# Reading a nanobody interface with an FKBP-type isomerase

The target is an FKBP-type peptidyl-prolyl cis-trans isomerase from Pseudoalteromonas, possibly just one domain of it: MVINQRIMLADGSVIADSYKAGMPEVFALAEAIEGLREGILLMTVGSRYEFVIPPELAWGRKGNGGKIGANAVLHFDVRLIRLA

The starting binder is a 125-residue nanobody: QVQLVESGGGSVQAGGSLRLSCAASGSTRSIYIVGWFRQAPGKEREGVAALLKSKRILYYADSVKGRFTVSLDNAKNTVYLQMNSLKPEDTALYYCAAALRLPRHLFSEKNYDYWGQGTQVTVSA

Predicted complex (target, then binder):
């Protein structure tokens, strides 16, 4: 699939932003975290939504060892451009 | 059977806030998604925000992101829509709706089985 996305922590810190980079992301749905996969499956092509995803469907109690800490709620701004 | 009752609508100046309530009764454990829709005069009804109850995922249309927040009081079977930084373009009749199964498309109103009566929100410049 092809999307634009911006990923933020609850405090507004931006983790990633493909809109600003000007390059939509291409990836397999199976590679997405559960929360993003669940959200995208409900979208129509061309739509843009914000998802608020609990840590259980993201990086959980451990985080990702980087910018995503323990028990982080993630905010995804996603535009679905194309299904692969 | 599910019954939905909206409340909390009213008139407010631009920049103001309102909190809408959607009280659910009946077979509320069967509800998969609660969605908020709105219909401005002369326009089609559009999806605004939604809650996937079992997974606690919240969804927001781009036009309201950062301004509107959905929450659930599970003890009261009530879903809230907190609307901040209201604009005149937010003026509409607001509906809550319940889907008893996962819809193919989140804001396709055909996928929602039960609807409230609507509550009017009016935002003056």
């Amino acid at each position: 699939m092809v999307i634009n996305q911006r990923i933020m922590l609850a405090d507004g810190s931006v983790i990633a932003d493909s809109y600003k980079a000007g390059m939509p992301e291409v990836f397999a749905l199976a590679e997405a975290i559960e929360g993003l996969r669940e959200g995208i499956l409900l979208m129509t092509v061309g739509s843009r939504y914000e998802f608020v995803i609990p840590p259980e469907l993201a990086w959980g109690r451990k985080g990702n060892g980087g910018k995503i800490g323990a028990n982080a709620v993630l905010h995804f701004d996603v535009r679905l451009i194309r299904l692969a | 059977q599910v019954q939905l009752v909206e409340s909390g609508g009213g008139s407010v100046q631009a920049g103001g806030s309102l909190r809408l309530s959607c009280a659910a009764s009946g077979s509320t454990r069967s509800i998969y998604i609660v969605g908020w829709f709105r219909q401005a005069p002369g326009k089609e009804r559009e999806g605004v925000a939604a809650l996937l109850k079992s997974k606690r995922i919240l969804y927001y249309a781009d036009s309201v992101k950062g301004r509107f927040t959905v929450s659930l009081d599970n003890a009261k079977n009530t879903v809230y829509l907190q609307m901040n930084s209201l604009k005149p373009e937010d003026t509409a009749l607001y509906y809550c709706a319940a889907a008893l199964r996962l819809p193919r498309h989140l804001f396709s109103e055909k996928n929602y089985d039960y609807w409230g009566q609507g509550t009017q929100v009016t935002v003056s410049a």

The target site joins a helix running from acidic E34 and E38 to L42, a loop carrying T44, and a strand that includes Y49 through V52. Numbering runs sequentially along each chain, without an antibody scheme, and residues are the binder's unless assigned to the target. All structures and outcomes here are computed predictions, untested by experiment.

## CDR2 and CDR3 along the target's helix and strand

What does K55->L do in CDR2 of the starting design?

It is predicted to be strongly deleterious. K55 forms salt bridges with target E34 and E38 and rests against target L57, whereas the leucine candidate cannot be placed reliably. Losing the positive charge beside two glutamates is a likely cause.

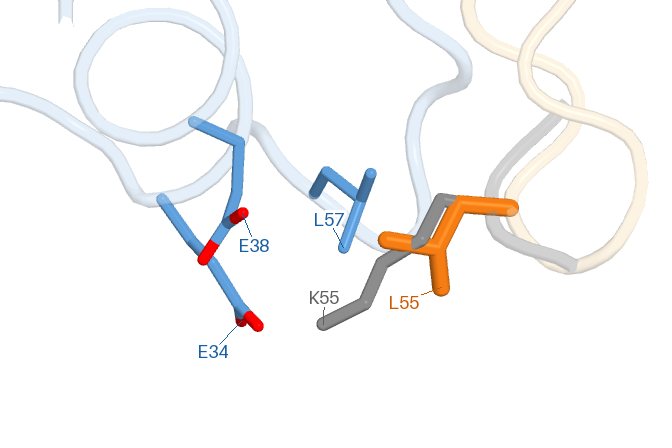
K55->L is shown near target E34, E38 and L57, with the old side chain gray, the new one orange and target residues blue. The close-ups each come from a single predicted structure, whose polar contacts are dashed; the text follows the consensus of the predictions, so the two can differ.

How do L58->A, H105->D and F107->L fare together?

The prediction is strongly deleterious, with no dependable binding arrangement. L58 in CDR2 lies against target V52, and their backbones share a hydrogen bond. In CDR3, H105 meets target T44 and F107 meets target Y49. Smaller side chains may cover these surfaces poorly, but no single mutation can be blamed.

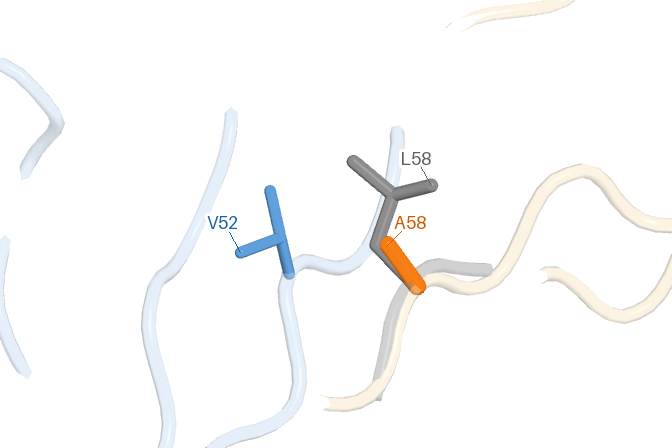
L58->A is shown beside target V52.

What about I33->V, I57->D and Y59->R?

This candidate is also predicted to be strongly deleterious, and its placement is uncertain. Beforehand, I33 grazes target L42, I57 touches target E38 and L57, and Y59 covers target G39, L42 and F51. Putting an acid beside a glutamate and a charge into a nonpolar patch could both be costly.

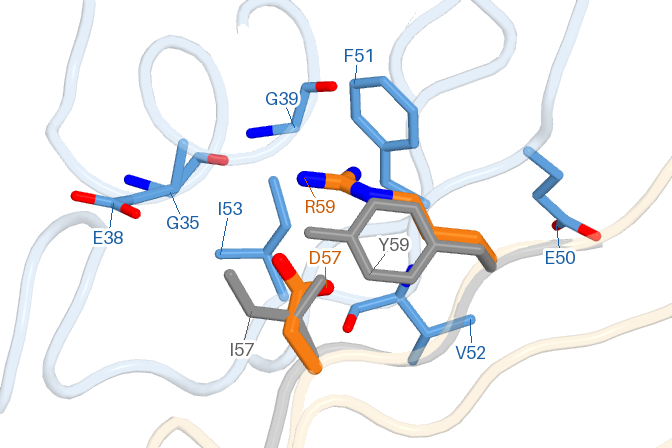
Y59->R and I57->D are overlaid on the earlier design's pose, near target E38, G39 and F51.

How does L58->W do alongside H105->N and F107->I?

The set is computed to be highly deleterious. The original residues touch target V52, T44 and Y49, respectively. Without a trustworthy pose, the effect of tryptophan's bulk cannot be separated from the loss of two CDR3 rings.

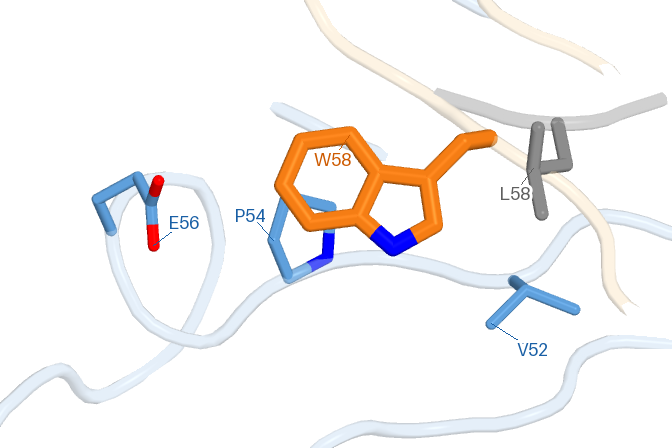
L58->W appears with target V52, P54 and E56.

What happens with K55->M?

It is predicted to be deleterious, though less so than leucine. Methionine resembles lysine in length and flexibility but cannot form salt bridges with target E34 and E38, and no reliable pose emerges. Both uncharged replacements suggest that the charge matters.

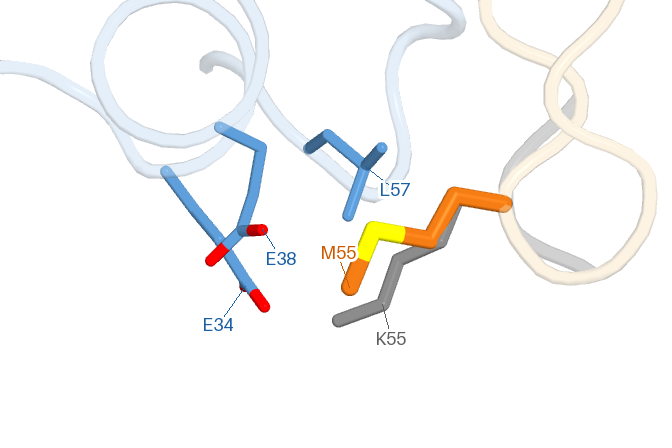
K55->M is drawn with target E34, E38 and L57.

What is the effect of Y59->F?

This mutation is predicted to be beneficial and enters the working design. Phenylalanine covers target G39, L42 and F51 just as tyrosine does. Only the hydroxyl is gone, so the gain may come from no longer pressing a polar group into a largely nonpolar patch.

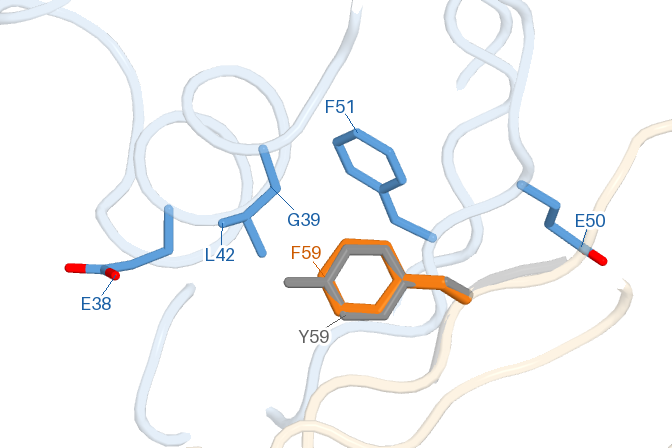
Y59->F is shown among target E38, G39, L42, E50 and F51.

What if L58->A and H105->D accompany the reversal F59->Y?

A strongly deleterious effect is predicted, with no credible placement. The candidate shortens the side chain on target V52, restores the hydroxyl near target F51, and adds a charge where H105 skims target L42, M43 and T44. Their separate contributions are unresolved.

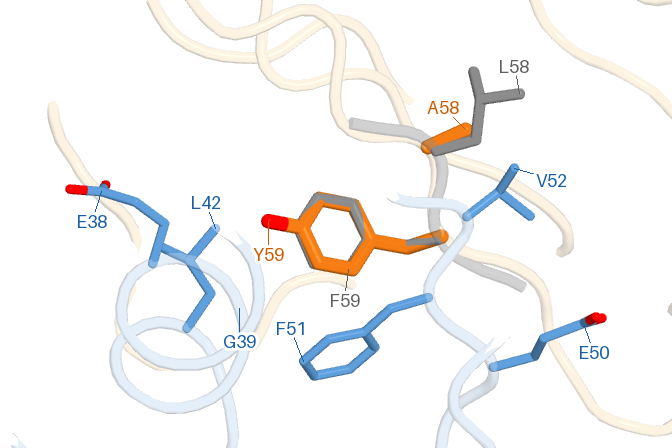
F59->Y and L58->A appear with target G39, L42, F51 and V52.

How does L58->A fare with L102->V and F107->W?

Again the prediction is strongly deleterious. The replaced residues lie against target V52, L42 and Y49, respectively, and the new contacts cannot be assigned. Every candidate with A58 fares badly, which hints that alanine is too small, although it is never tested alone.

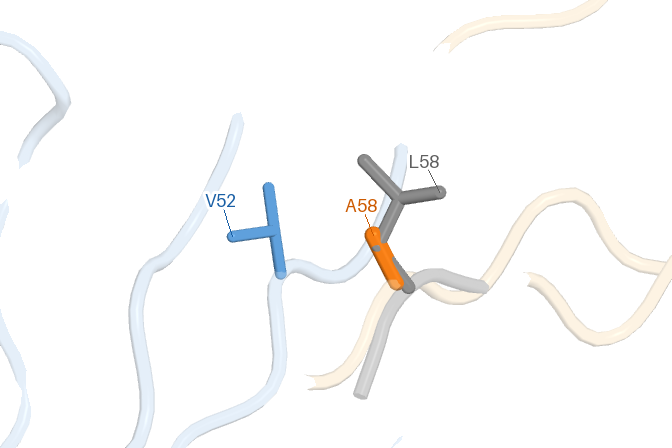
L58->A is drawn next to target V52.

What comes of the charged trio L58->K, L102->R and H105->D?

It is predicted to be neutral and is not carried forward. K58 keeps the backbone hydrogen bond to target V52 but loses the packing, while R102 still lies on target L42. D105 settles against target T44 and hydrogen bonds to target Y49. I33 and K55 also gain packing with target L42 and E38, respectively, so gains and losses may cancel.

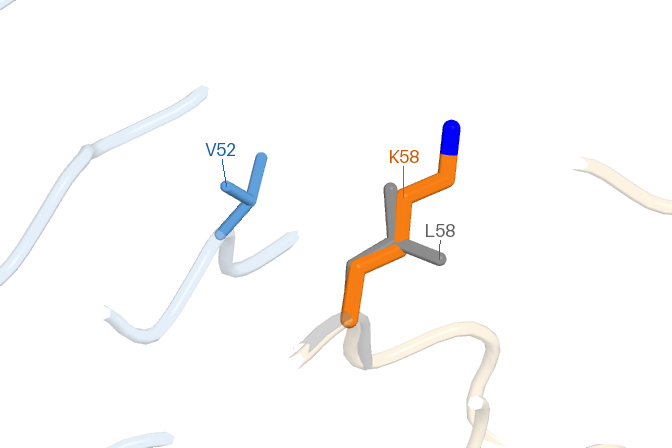
L58->K is shown beside target V52.

What about R56->F, L58->M and H105->M?

Together they are predicted to be deleterious. M58 preserves both interactions with target V52, and M105 rests on target T44. However, R56's salt bridge with target E56 gives way to glancing contacts between F56 and target V52 and P54. That loss is a plausible cause, though it is not isolated.

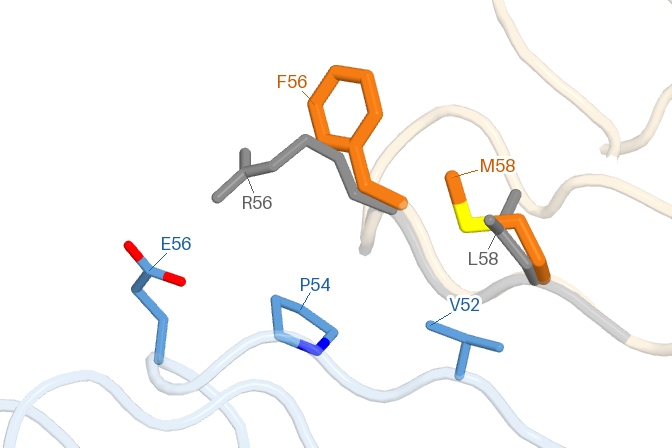
L58->M and R56->F appear with target V52, P54 and E56.

## Around target L42, T44 and Y49

What does F107->N do on its own?

It is predicted to be strongly deleterious, leaving no reliable pose. F107 lies against target Y49, and a small polar amide probably cannot replace the broad nonpolar contact of a ring.

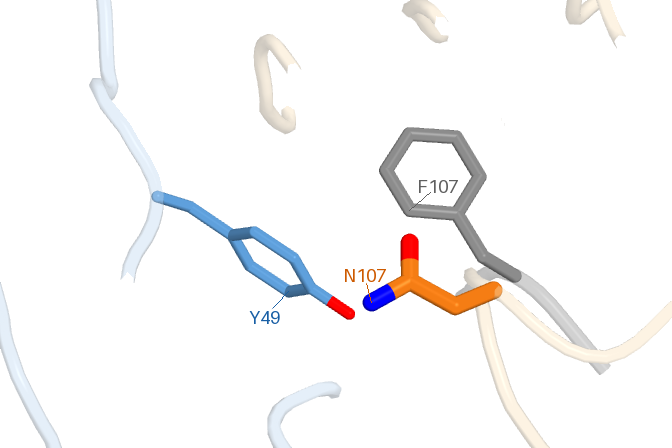
F107->N is overlaid on the earlier design's pose beside target Y49.

How do K53->I, A99->V and L102->D fare?

The combination is predicted to be beneficial, and all three join the working design. Positions 53 and 99 make no persistent target contact before or after, and D102 only brushes target L42, where leucine packs firmly. The contacts do not explain this gain.

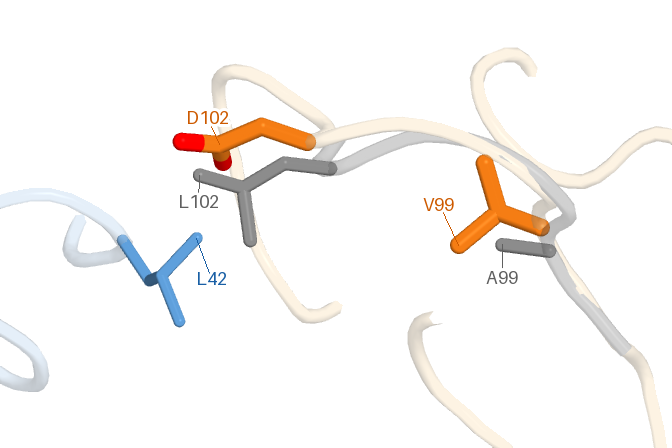
L102->D and A99->V are shown with target L42.

What follows from Y32->L, D102->P and H105->D?

The prediction is beneficial, and this candidate becomes the working design. H105 hydrogen bonds to target T44 at this stage, while D105 bonds to both target T44 and Y49 and packs against the threonine. A carboxylate is well suited to accepting bonds from two hydroxyls.

Position 32 still has no lasting target contact, and P102 grazes target L42 as aspartate does, perhaps while stiffening the loop. The three mutations share the gain, which comes despite D62 losing its salt bridge with target R48.

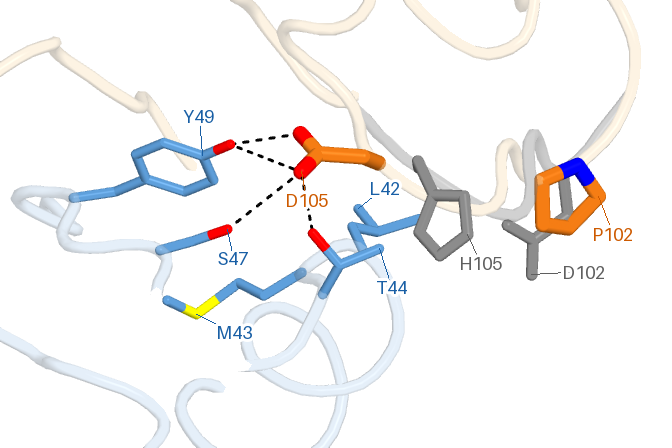
H105->D and D102->P appear with target L42, M43, T44, S47 and Y49.

What results from L58->V, F59->Y and R104->Y?

The outcome is predicted to be strongly deleterious. V58 retains the backbone bond to target V52 but loses its packing. Y59 adds a hydrogen bond to the backbone of target G39 and a contact with target Y49. R104 skims target L41 through T44, whereas Y104 brushes only the threonine.

Elsewhere, L52, K55 and I57 gain packing, while Y60 stops packing against target E50. Added contacts evidently need not improve a design, and a looser fit along the target strand may outweigh them.

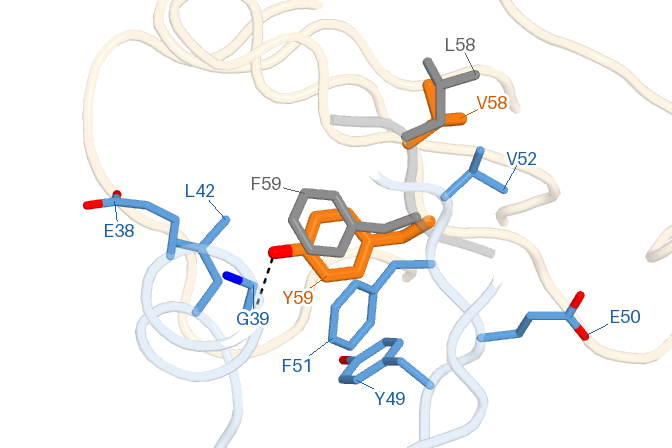
F59->Y and L58->V are drawn with target G39, L42, Y49, F51 and V52.

What does R104->K change?

It is predicted to be neutral, so the working design keeps arginine. Both side chains are long and positive, and both make only light contact with target L41 through T44, which probably makes the exchange easy.

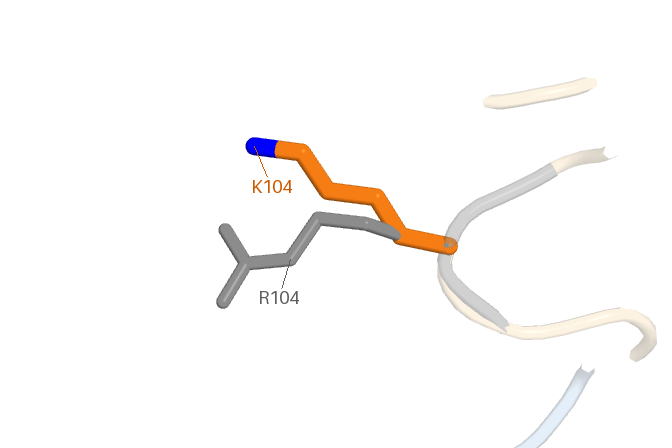
R104->K is shown with no target residue close enough to draw.

How does L106->R fare?

A severely deleterious effect is predicted, and the candidate has no dependable placement. L106 nestles against target L42 and Y49, and its backbone hydrogen bonds to that of target L42. A longer, charged side chain probably fits this nonpolar spot poorly and may disturb the backbone pairing.

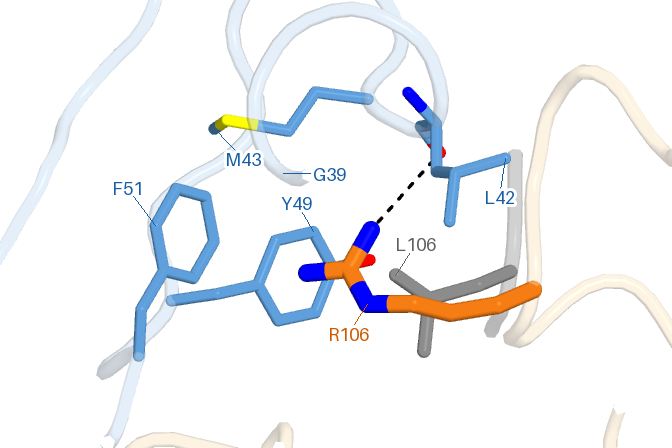
L106->R appears among target G39, L42, M43, Y49 and F51.

What about R56->W, D105->V and F107->T?

This set is computed to be strongly deleterious, with no convincing pose. Here R56 only skims target V52 and P54. Valine cannot reproduce aspartate's side-chain hydrogen bonds to target T44 and Y49, and threonine offers target Y49 no ring. Either loss could matter, as could tryptophan's bulk.

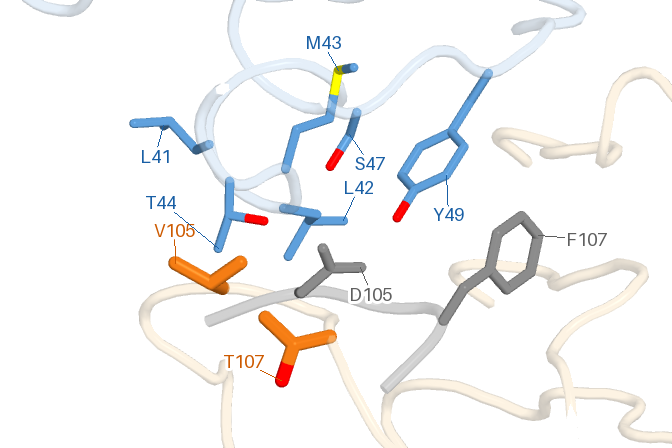
D105->V and F107->T are overlaid on the earlier design's pose near target L42, T44 and Y49.

What does F59->Y do alone in the working design?

It is predicted to be strongly deleterious. Both rings cover target G39, L42 and F51, so the contacts alone do not explain the size of the effect. Its direction agrees with the earlier single mutation here, supporting the inference that the hydroxyl is unwelcome.

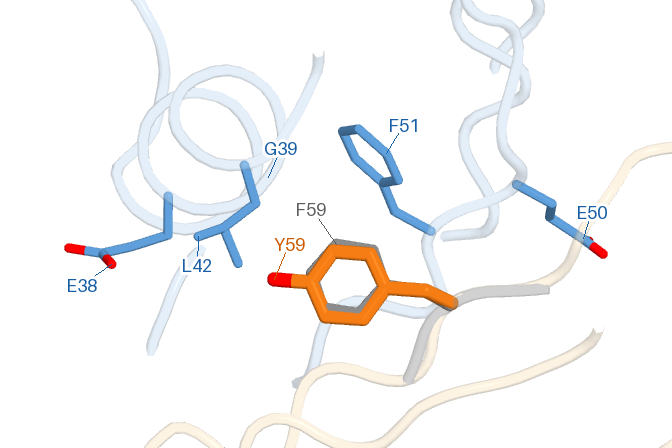
F59->Y is shown with target E38, G39, L42, E50 and F51.

## The interface as a whole

The best design carries Y32->L, K53->I, Y59->F, A99->V, L102->P and H105->D, which together are predicted to be strongly beneficial relative to the start.

Its sequence is: QVQLVESGGGSVQAGGSLRLSCAASGSTRSILIVGWFRQAPGKEREGVAALLISKRILFYADSVKGRFTVSLDNAKNTVYLQMNSLKPEDTALYYCAAVLRPPRDLFSEKNYDYWGQGTQVTVSA

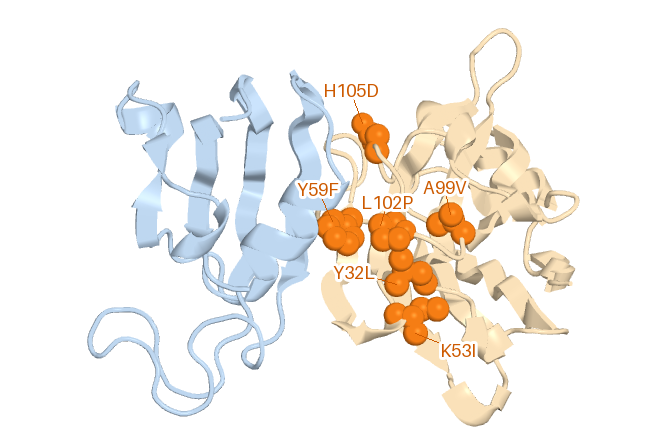
The final complex shows the target in pale blue and the binder in pale orange, with side chains that differ from the start as orange spheres.

The predictions favor a binder held by backbone hydrogen bonds, from L58 and Y60 to target V52 and E50 and from L106 to target L42, with nonpolar side chains around them. The clearest preferences are phenylalanine over tyrosine at 59, leucine over arginine at 106, and phenylalanine over asparagine at 107. Keeping I57 and L58 also looks prudent, though they are only changed alongside other residues.

At the edges, the predictions favor a positive K55 beside target E34. They also accommodate a hydrogen bond acceptor such as D105 near target T44 and Y49, although its benefit is never isolated. Position 102 tolerates varied side chains, and 104 accepts arginine or lysine. For predicted binding, the changes to avoid are removing the charge at 55, adding a hydroxyl at 59, placing arginine at 106, and trading the ring at 107 for a small polar group.